# Mutating a minibinder against the molybdopterin synthase catalytic subunit

The starting design is a 66-residue helical minibinder that rests its second and third helices against the molybdopterin synthase catalytic subunit from Alphaproteobacteria. Every structure and effect on binding described here is computed, not measured.

Target sequence: MITVTVSAGPIDAEAALARFSRTHEEVGAIVHFLGVMRARSAGRALREIWLEHYPGMCERLLSERAQTIARRFAVTQLAVHHRVGRILPGETIVWVAAAAPHRREAFSAAEAMMDYLKTEAPFWKKEVALDGTSWWVAPRARDEAARRRWEEPARAGTVAAAGDS

Starting binder: SFEELFEKLKKEVEEAKGEEKEYGERYVERVEYFKNDDKAFRFALLLAMLTFKFVKEEQKEKEAKQ

Backbone model:
């Protein structure tokens, strides 16, 4: 089961985890990760960040990638909740959770999902300092080393091409 | 070249209308913001092109449902 949420409102990670955990008798491992907004960037104290997106695009792209990751690592459930809009220091930017029979798959899926989010998620990020000065953050096209790391099992033929139909 | 791809994007945005044009102009502005940083310019252009392609496809889908 794949769930992707993109929203402006705050993430309640405890409630999200509780819902994520309720229904899976075959699950032996649950991993979740919170990405938190740090109060400083490049030595400057931040008042806020802004994440801009085109509505609907992130949901589609994140869902497609989450499905691929879930099949590759054979996880039972994968969920992503990513924020957009104005985010304040200390707030959760993103929550990712993976559930699998065993811990290796759960950890791997969560890490692979976060690597994708950090390299290819289609957001424009603006940082705003305490004095109101602001700047756009240069987009990252990809972290090729991290992304290739998650592709190597498919190159070894251990995962059928998109094998779940 | 990336400069040629950017000129192509700008022409497509100039010819666009309505919501496509509004988003496209925003993305062109973002790419221009990074023009003096070659690596950032390339990444911004790739993101702008990907996003504008999505905008165009969504508008085409909306028109087909009329």
């Amino acid at each position: 089961m794949i769930t992707v949420t993109v929203s402006a409102g705050p993430i309640d990670a405890e409630a999200a985890l509780a819902r994520f955990s309720r229904t899976h008798e075959e699950v032996g491992a649950i991993v979740h990760f919170l990405g938190v907004m740090r109060a400083r960037s490049a030595g400057r104290a931040l008042r806020e960040i802004w994440l801009e997106h085109y509505p609907g695009m992130c949901e589609r792209l994140l869902s497609e990638r989450a499905q691929t990751i879930a099949r590759r690592f054979a996880v039972t459930q994968l969920a992503v909740h990513h924020r957009v809009g104005r985010i304040l220091p200390g707030e959760t930017i993103v929550w990712v959770a993976a559930a699998a029979p065993h811990r290796r798959e759960a950890f791997s899926a969560a890490e692979a999902m976060m690597d994708y989010l950090k390299t290819e998620a289609p957001f424009w990020k603006k940082e705003v300092a305490l004095d109101g000065t602001s700047w756009w953050v240069a987009p990252r096209a990809r972290d090729e080393a991290a992304r290739r790391r998650w592709e190597e099992p498919a190159r070894a033929g251990t995962v059928a091409a998109a094998g779940d139909s | 070249s990336f400069e040629e791809l950017f000129e192509k994007l700008k022409k497509e945005v100039e010819e666009a209308k309505g919501e496509e044009k509004e988003y496209g102009e925003r993305y062109v502005e973002r790419v221009e913001y990074f023009k003096n940083d070659d690596k950032a310019f390339r990444f911004a252009l790739l993101l702008a092109m990907l996003t504008f392609k999505f905008v165009k496809e969504e508008q085409k889908e909306k028109e087909a449902k009329q």

Helix 2 lies across target Trp124 and Trp136, and the binder's Arg30 forms a salt bridge with target Glu52. Helix 3 runs from the target's Pro139 loop, past Trp124, to its Met57 and Tyr54. From here on, residues belong to the binder unless marked as the target's. Each mutant is built on, and compared with, the working design, the best so far.

## Helix 3 and its neighbours

The first mutant changes Tyr23 to Phe, Ala48 to Lys and Leu50 to Phe, at positions touching target Tyr54, Trp124 and Met57, respectively. Predicted binding is greatly weakened, and no reliable complex emerges. Lysine may be too long and too charged for the space beside the tryptophan, though its effect is not isolated.

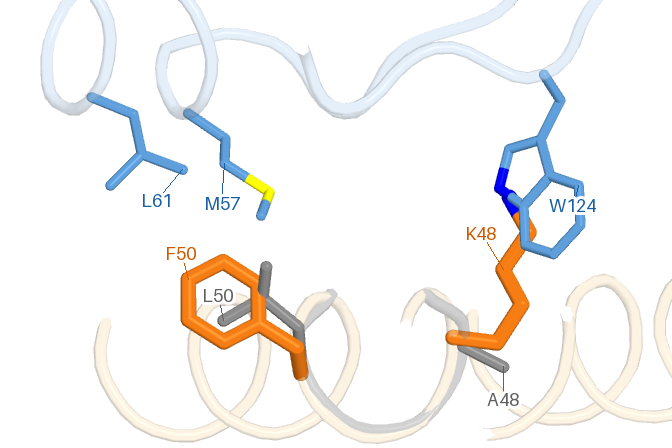
Leu50 to Phe and Ala48 to Lys, overlaid on the earlier pose near target Met57, Leu61 and Trp124, with old side chains gray, new ones orange and target residues blue. Here and below, any dashes link polar atoms that lie close in one sampled model; the description keeps to bonds found in a majority of the models.

Next come Ala44 to Ile, Ala48 to Trp and Glu58 to Leu. Both alanines meet target Trp124, Ala44 also meets target Pro139, and Glu58 hydrogen-bonds to target Tyr54. The expected affinity falls sharply, again without a trustworthy placement. Bulk in place of the alanines could keep the helix from settling against the target.

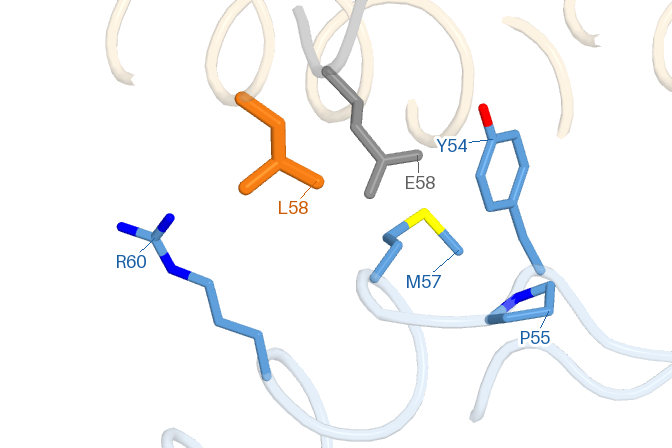
Glu58 to Leu, with target Tyr54, Pro55, Met57 and Arg60.

Met49 to Leu alters a residue with no lasting target contact. The modelled interaction is neither appreciably stronger nor weaker, and the mutation is set aside. Leucine also stays clear of the target, while elsewhere Tyr27 reaches target Trp124 and Glu58 loses its hydrogen bond.

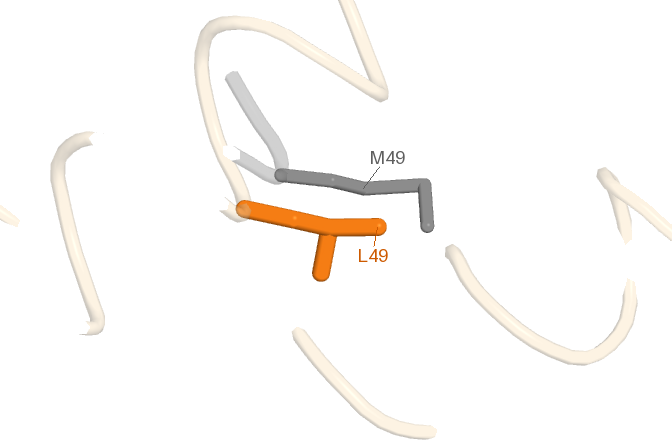
Met49 to Leu, with no target residue near enough to draw.

Met49 to Leu is now combined with Leu46 to Asp and Phe54 to Tyr. Of the old residues, only Phe54 steadily engages the target, at its Tyr54, Gly56, Met57 and Arg60. The predicted hold tightens, and this becomes the working design. The new tyrosine lies against target Met57, Arg60 and Leu61, Asp46 grazes target Arg140, and Leu49 remains out of contact. Either the more polar ring or an acid near the arginine could explain the gain.

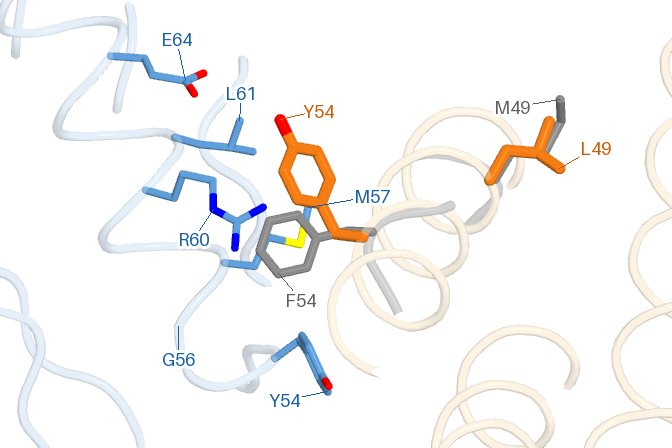
Phe54 to Tyr and Met49 to Leu, with target residues including Met57, Arg60 and Leu61.

## Helix 2 and the target's Trp136 and Tyr54

The next mutant carries Arg30 to Val, Tyr33 to Val and Glu58 to Arg. Arg30 pairs with target Glu52 and lies along both tryptophans, Tyr33 contacts target Trp136 and hydrogen-bonds to its backbone, and Glu58 meets target Tyr54. The binder is predicted to bind far less readily. It shifts position, Val30 keeps the tryptophan contacts without the salt bridge, Val33 only brushes target Trp136, and Arg58 stays by target Tyr54. The lost polar bonds are a plausible cause.

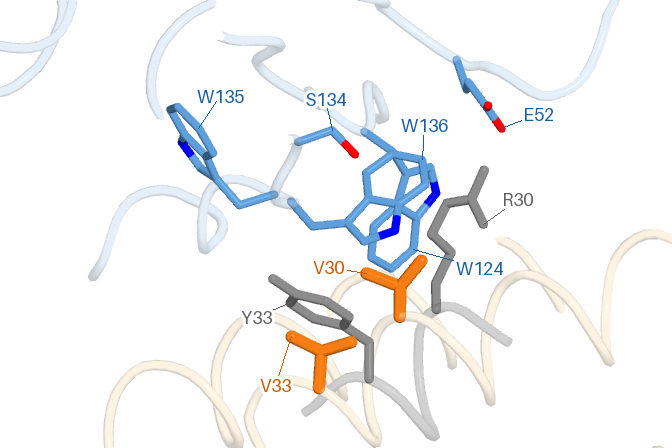
Arg30 to Val and Tyr33 to Val, with target Glu52, Trp124 and Trp136.

Arg26 to Asp, Tyr33 to Trp and Val55 to Lys replace a faint contact with target Glu52, the bond to target Trp136 and a contact with target Tyr54. Computed binding is much weakened. In a shifted pose, Trp33 touches target Trp135 and Trp136 without the hydrogen bond, and Lys55 remains against target Tyr54. Asp26 sits close to target Glu52, where like charges probably repel.

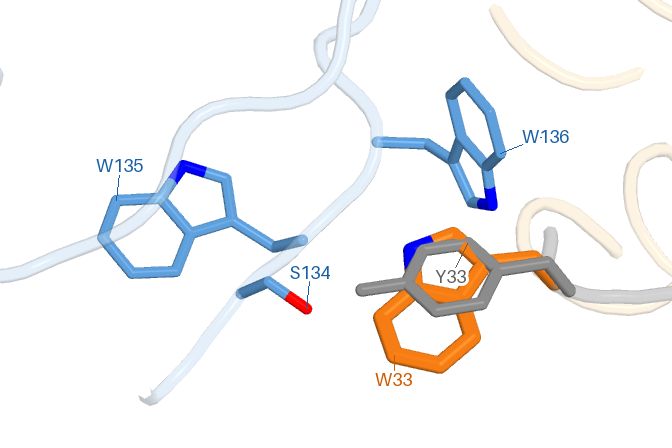
Tyr33 to Trp, with target Ser134, Trp135 and Trp136.

## The Met57 patch and the Pro139 loop

Ala40 to Ser, Thr51 to Val and Tyr54 to Pro come together. Ala40 skims target Ala138, Thr51 touches target Met57, and Tyr54 covers target Met57, Arg60 and Leu61. The predicted affinity stays about where it was, so the working design stands. Ser40 behaves like the alanine, but Pro54 leaves the interface and the binder moves. Val51 meets target Tyr54 and Pro122, Tyr27 bonds to the backbone of that proline, and Leu47 and Leu50 reach target Glu120. These gains may offset the losses along the end of helix 3.

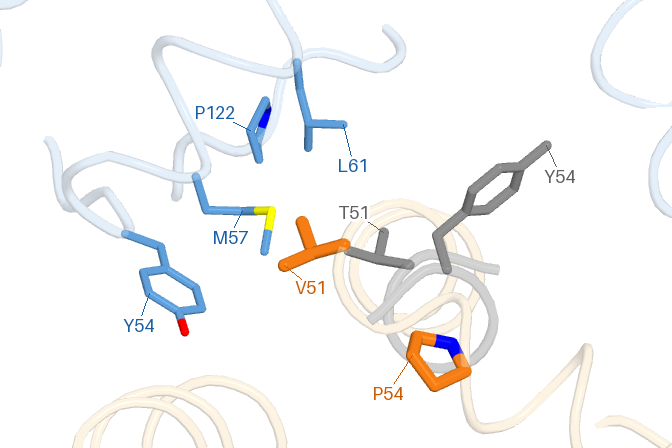
Thr51 to Val and Tyr54 to Pro, with the old binder overlaid on the new pose near target Tyr54, Met57, Leu61 and Pro122.

Phe43 to Asn and Leu50 to Phe change residues resting on target Pro139 and Arg140, and on target Met57, respectively. The modelled interaction grows stronger, and both mutations are kept. Asn43 hydrogen-bonds to the backbone of target Pro139 and also reaches target Ala141, Phe50 extends to target Leu61, and Glu19 now meets target Tyr54. An amide suits exposed backbone and a ring suits a hydrophobic patch, so either may help. Phe50 was also in the first mutant, whose loss therefore probably arose from its companions.

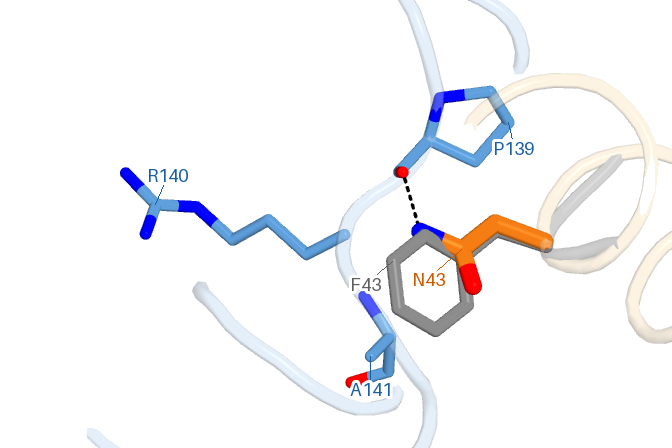
Phe43 to Asn, with the old binder overlaid on the new pose beside target Pro139, Arg140 and Ala141.

Thr51 to Ile, on its own, replaces a small polar residue touching target Met57. The predicted hold is tighter, and Ile51 joins the working design. It spans target Met57, Pro122 and Trp124, apparently filling a nonpolar hollow that threonine leaves partly empty.

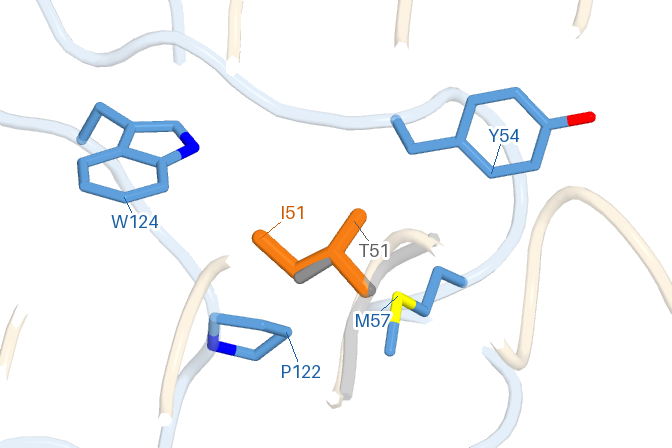
Thr51 to Ile, with target Tyr54, Met57, Pro122 and Trp124.

## Around the target's Trp124

Ala44 to Tyr is paired with Tyr54 to Ile. The alanine sits against target Trp124 and Pro139, and the tyrosine now against target Tyr54, Met57 and Arg60. The binder is expected to bind much less readily, and it finds no dependable pose. Since an earlier mutant tolerated proline at 54, crowding at 44 is the likelier explanation.

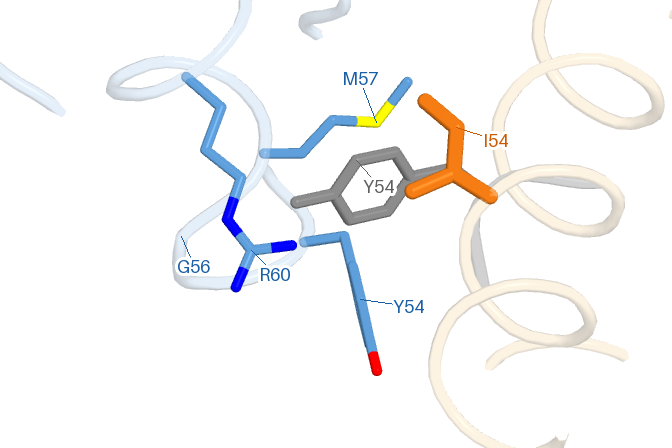
Tyr54 to Ile, overlaid on the earlier pose near target Tyr54, Gly56, Met57 and Arg60.

Tyr33 to Gln and Leu47 to Phe alter contacts with target Trp136 and with target Pro122, Trp124 and Pro139, respectively. Predicted binding is weakened. Gln33 makes only glancing contact, while Phe47 adds target Phe123. The binder shifts, parting Phe34 and Asn43 from target Pro139 and Ala44 from target Trp124. The larger ring at 47 may wedge the surfaces apart, and losing the ring at 33 may add to the cost.

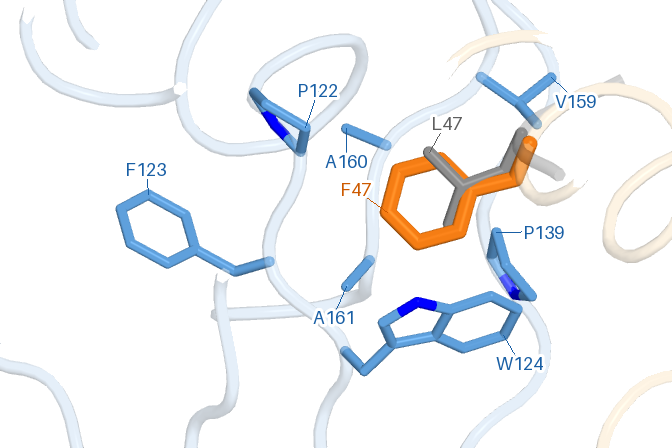
Leu47 to Phe, with target residues including Pro122, Phe123, Trp124 and Pro139.

Arg30 to Glu, Ala44 to Glu and Ala48 to Val change the partner of target Glu52 and both alanines facing target Trp124. The computed affinity drops steeply, with no convincing complex. Charge repulsion at 30 and crowding at the alanine sites are both plausible.

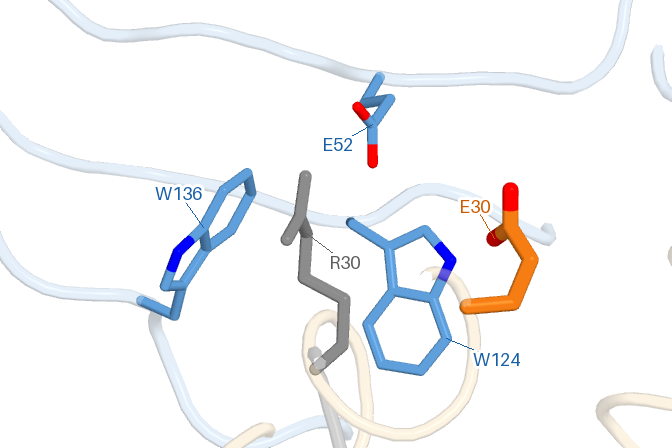
Arg30 to Glu, overlaid on the earlier pose near target Glu52, Trp124 and Trp136.

Ile51 to Met revisits the residue between target Met57, Pro122 and Trp124. The predicted interaction is about as strong as before, and isoleucine stays. Methionine reaches the same partners, suggesting that nonpolar bulk matters more here than exact shape.

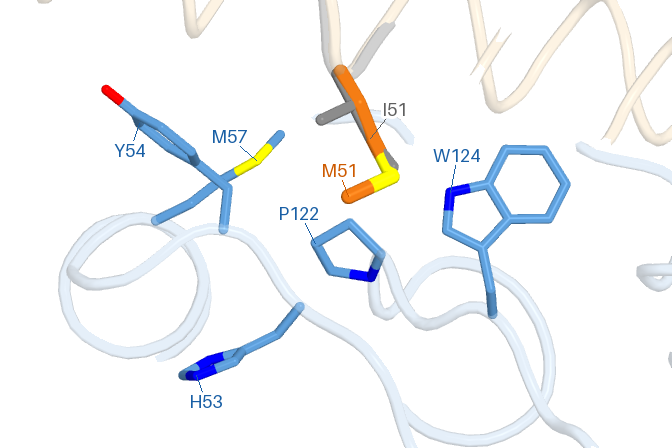
Ile51 to Met, with the old binder overlaid on the new pose near target Met57, Pro122 and Trp124.

## From the target's Tyr54 across to Pro139

Glu58 to Ala shortens a side chain lying against target Tyr54. The modelled hold is neither noticeably tighter nor looser, and the mutation is not kept. Alanine still touches the tyrosine, and Asp46 gains a salt bridge with target Arg142. The acid at 58 seems dispensable.

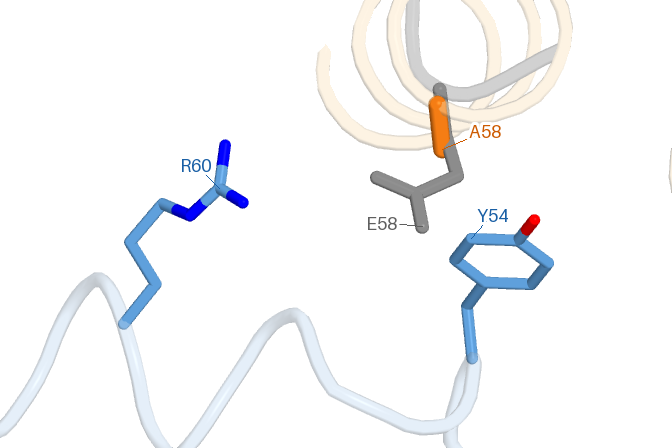
Glu58 to Ala, with target Tyr54 and Arg60.

Glu19 to Ile replaces a residue that now hydrogen-bonds to target Tyr54. The binder is predicted to bind much as before, so Glu19 remains. Isoleucine keeps the contact without the bond, which may be worth little where water can compete for it.

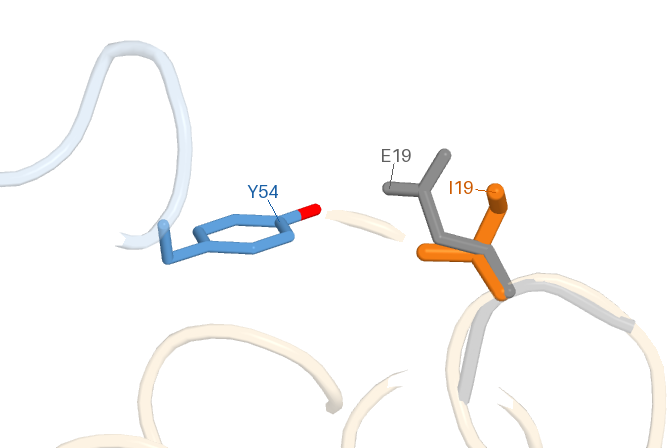
Glu19 to Ile, with the old binder overlaid on the new pose beside target Tyr54.

Asn43 to Asp, Phe50 to Leu and Ile51 to Thr alter the backbone bond to target Pro139 and the cover over target Met57 and its neighbours, with Phe50 now reaching target Pro122 and Arg142 too. Predicted binding is weakened, and the mutant is dropped. Asp43 stays by the loop but lacks an amide to donate the bond, while Leu50 and Thr51 touch only target Met57. Undoing the gain at 51 probably explains at least part of the loss.

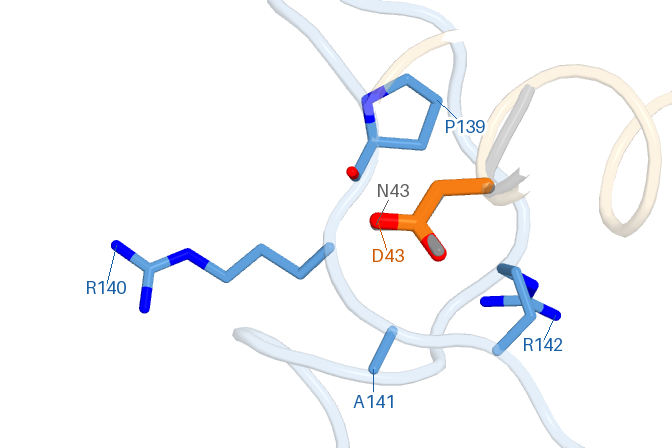
Asn43 to Asp, with the old binder overlaid on the new pose beside target Pro139, Arg140, Ala141 and Arg142.

## What this target wants

The best design carries Phe43 to Asn, Leu46 to Asp, Met49 to Leu, Leu50 to Phe, Thr51 to Ile and Phe54 to Tyr. Its interface is modelled with confidence, and its predicted binding is far better than the starting design's.

Final binder: SFEELFEKLKKEVEEAKGEEKEYGERYVERVEYFKNDDKAFRNALDLALFIFKYVKEEQKEKEAKQ

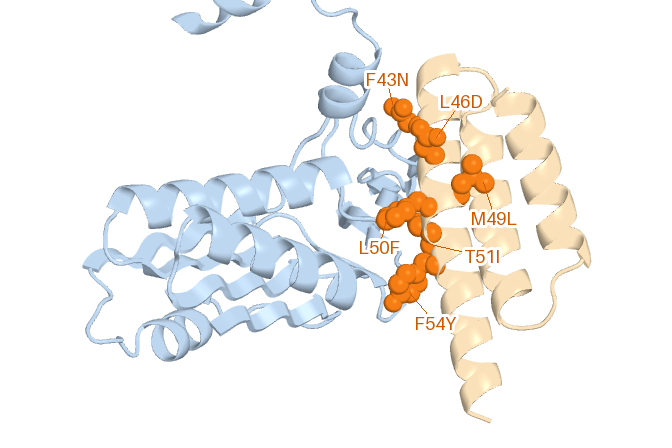
The final complex, with the target pale blue, the binder pale orange and the side chains that differ from the start as orange spheres.

The predictions favor a close-fitting nonpolar centre over target Met57, Pro122 and Trp124. The clearest evidence is for isoleucine or methionine rather than threonine at 51. Other preferences rest on combined mutations: phenylalanine at 50, leucine at 47 and alanine at 44 and 48. Around this centre they favor asparagine at 43 for the backbone of target Pro139, arginine at 30 for target Glu52, and tyrosine at 33 for target Trp136, alongside the untested Phe34. Tyr54 and Asp46 arrived together with a gain, though neither is shown to be essential, while 19, 49 and 58 tolerate the substitutions tried singly.

The predictions argue against enlarging 44 or 48, placing a bulky ring at 47, giving up Arg30 or Tyr33, and bringing negative charge near target Glu52.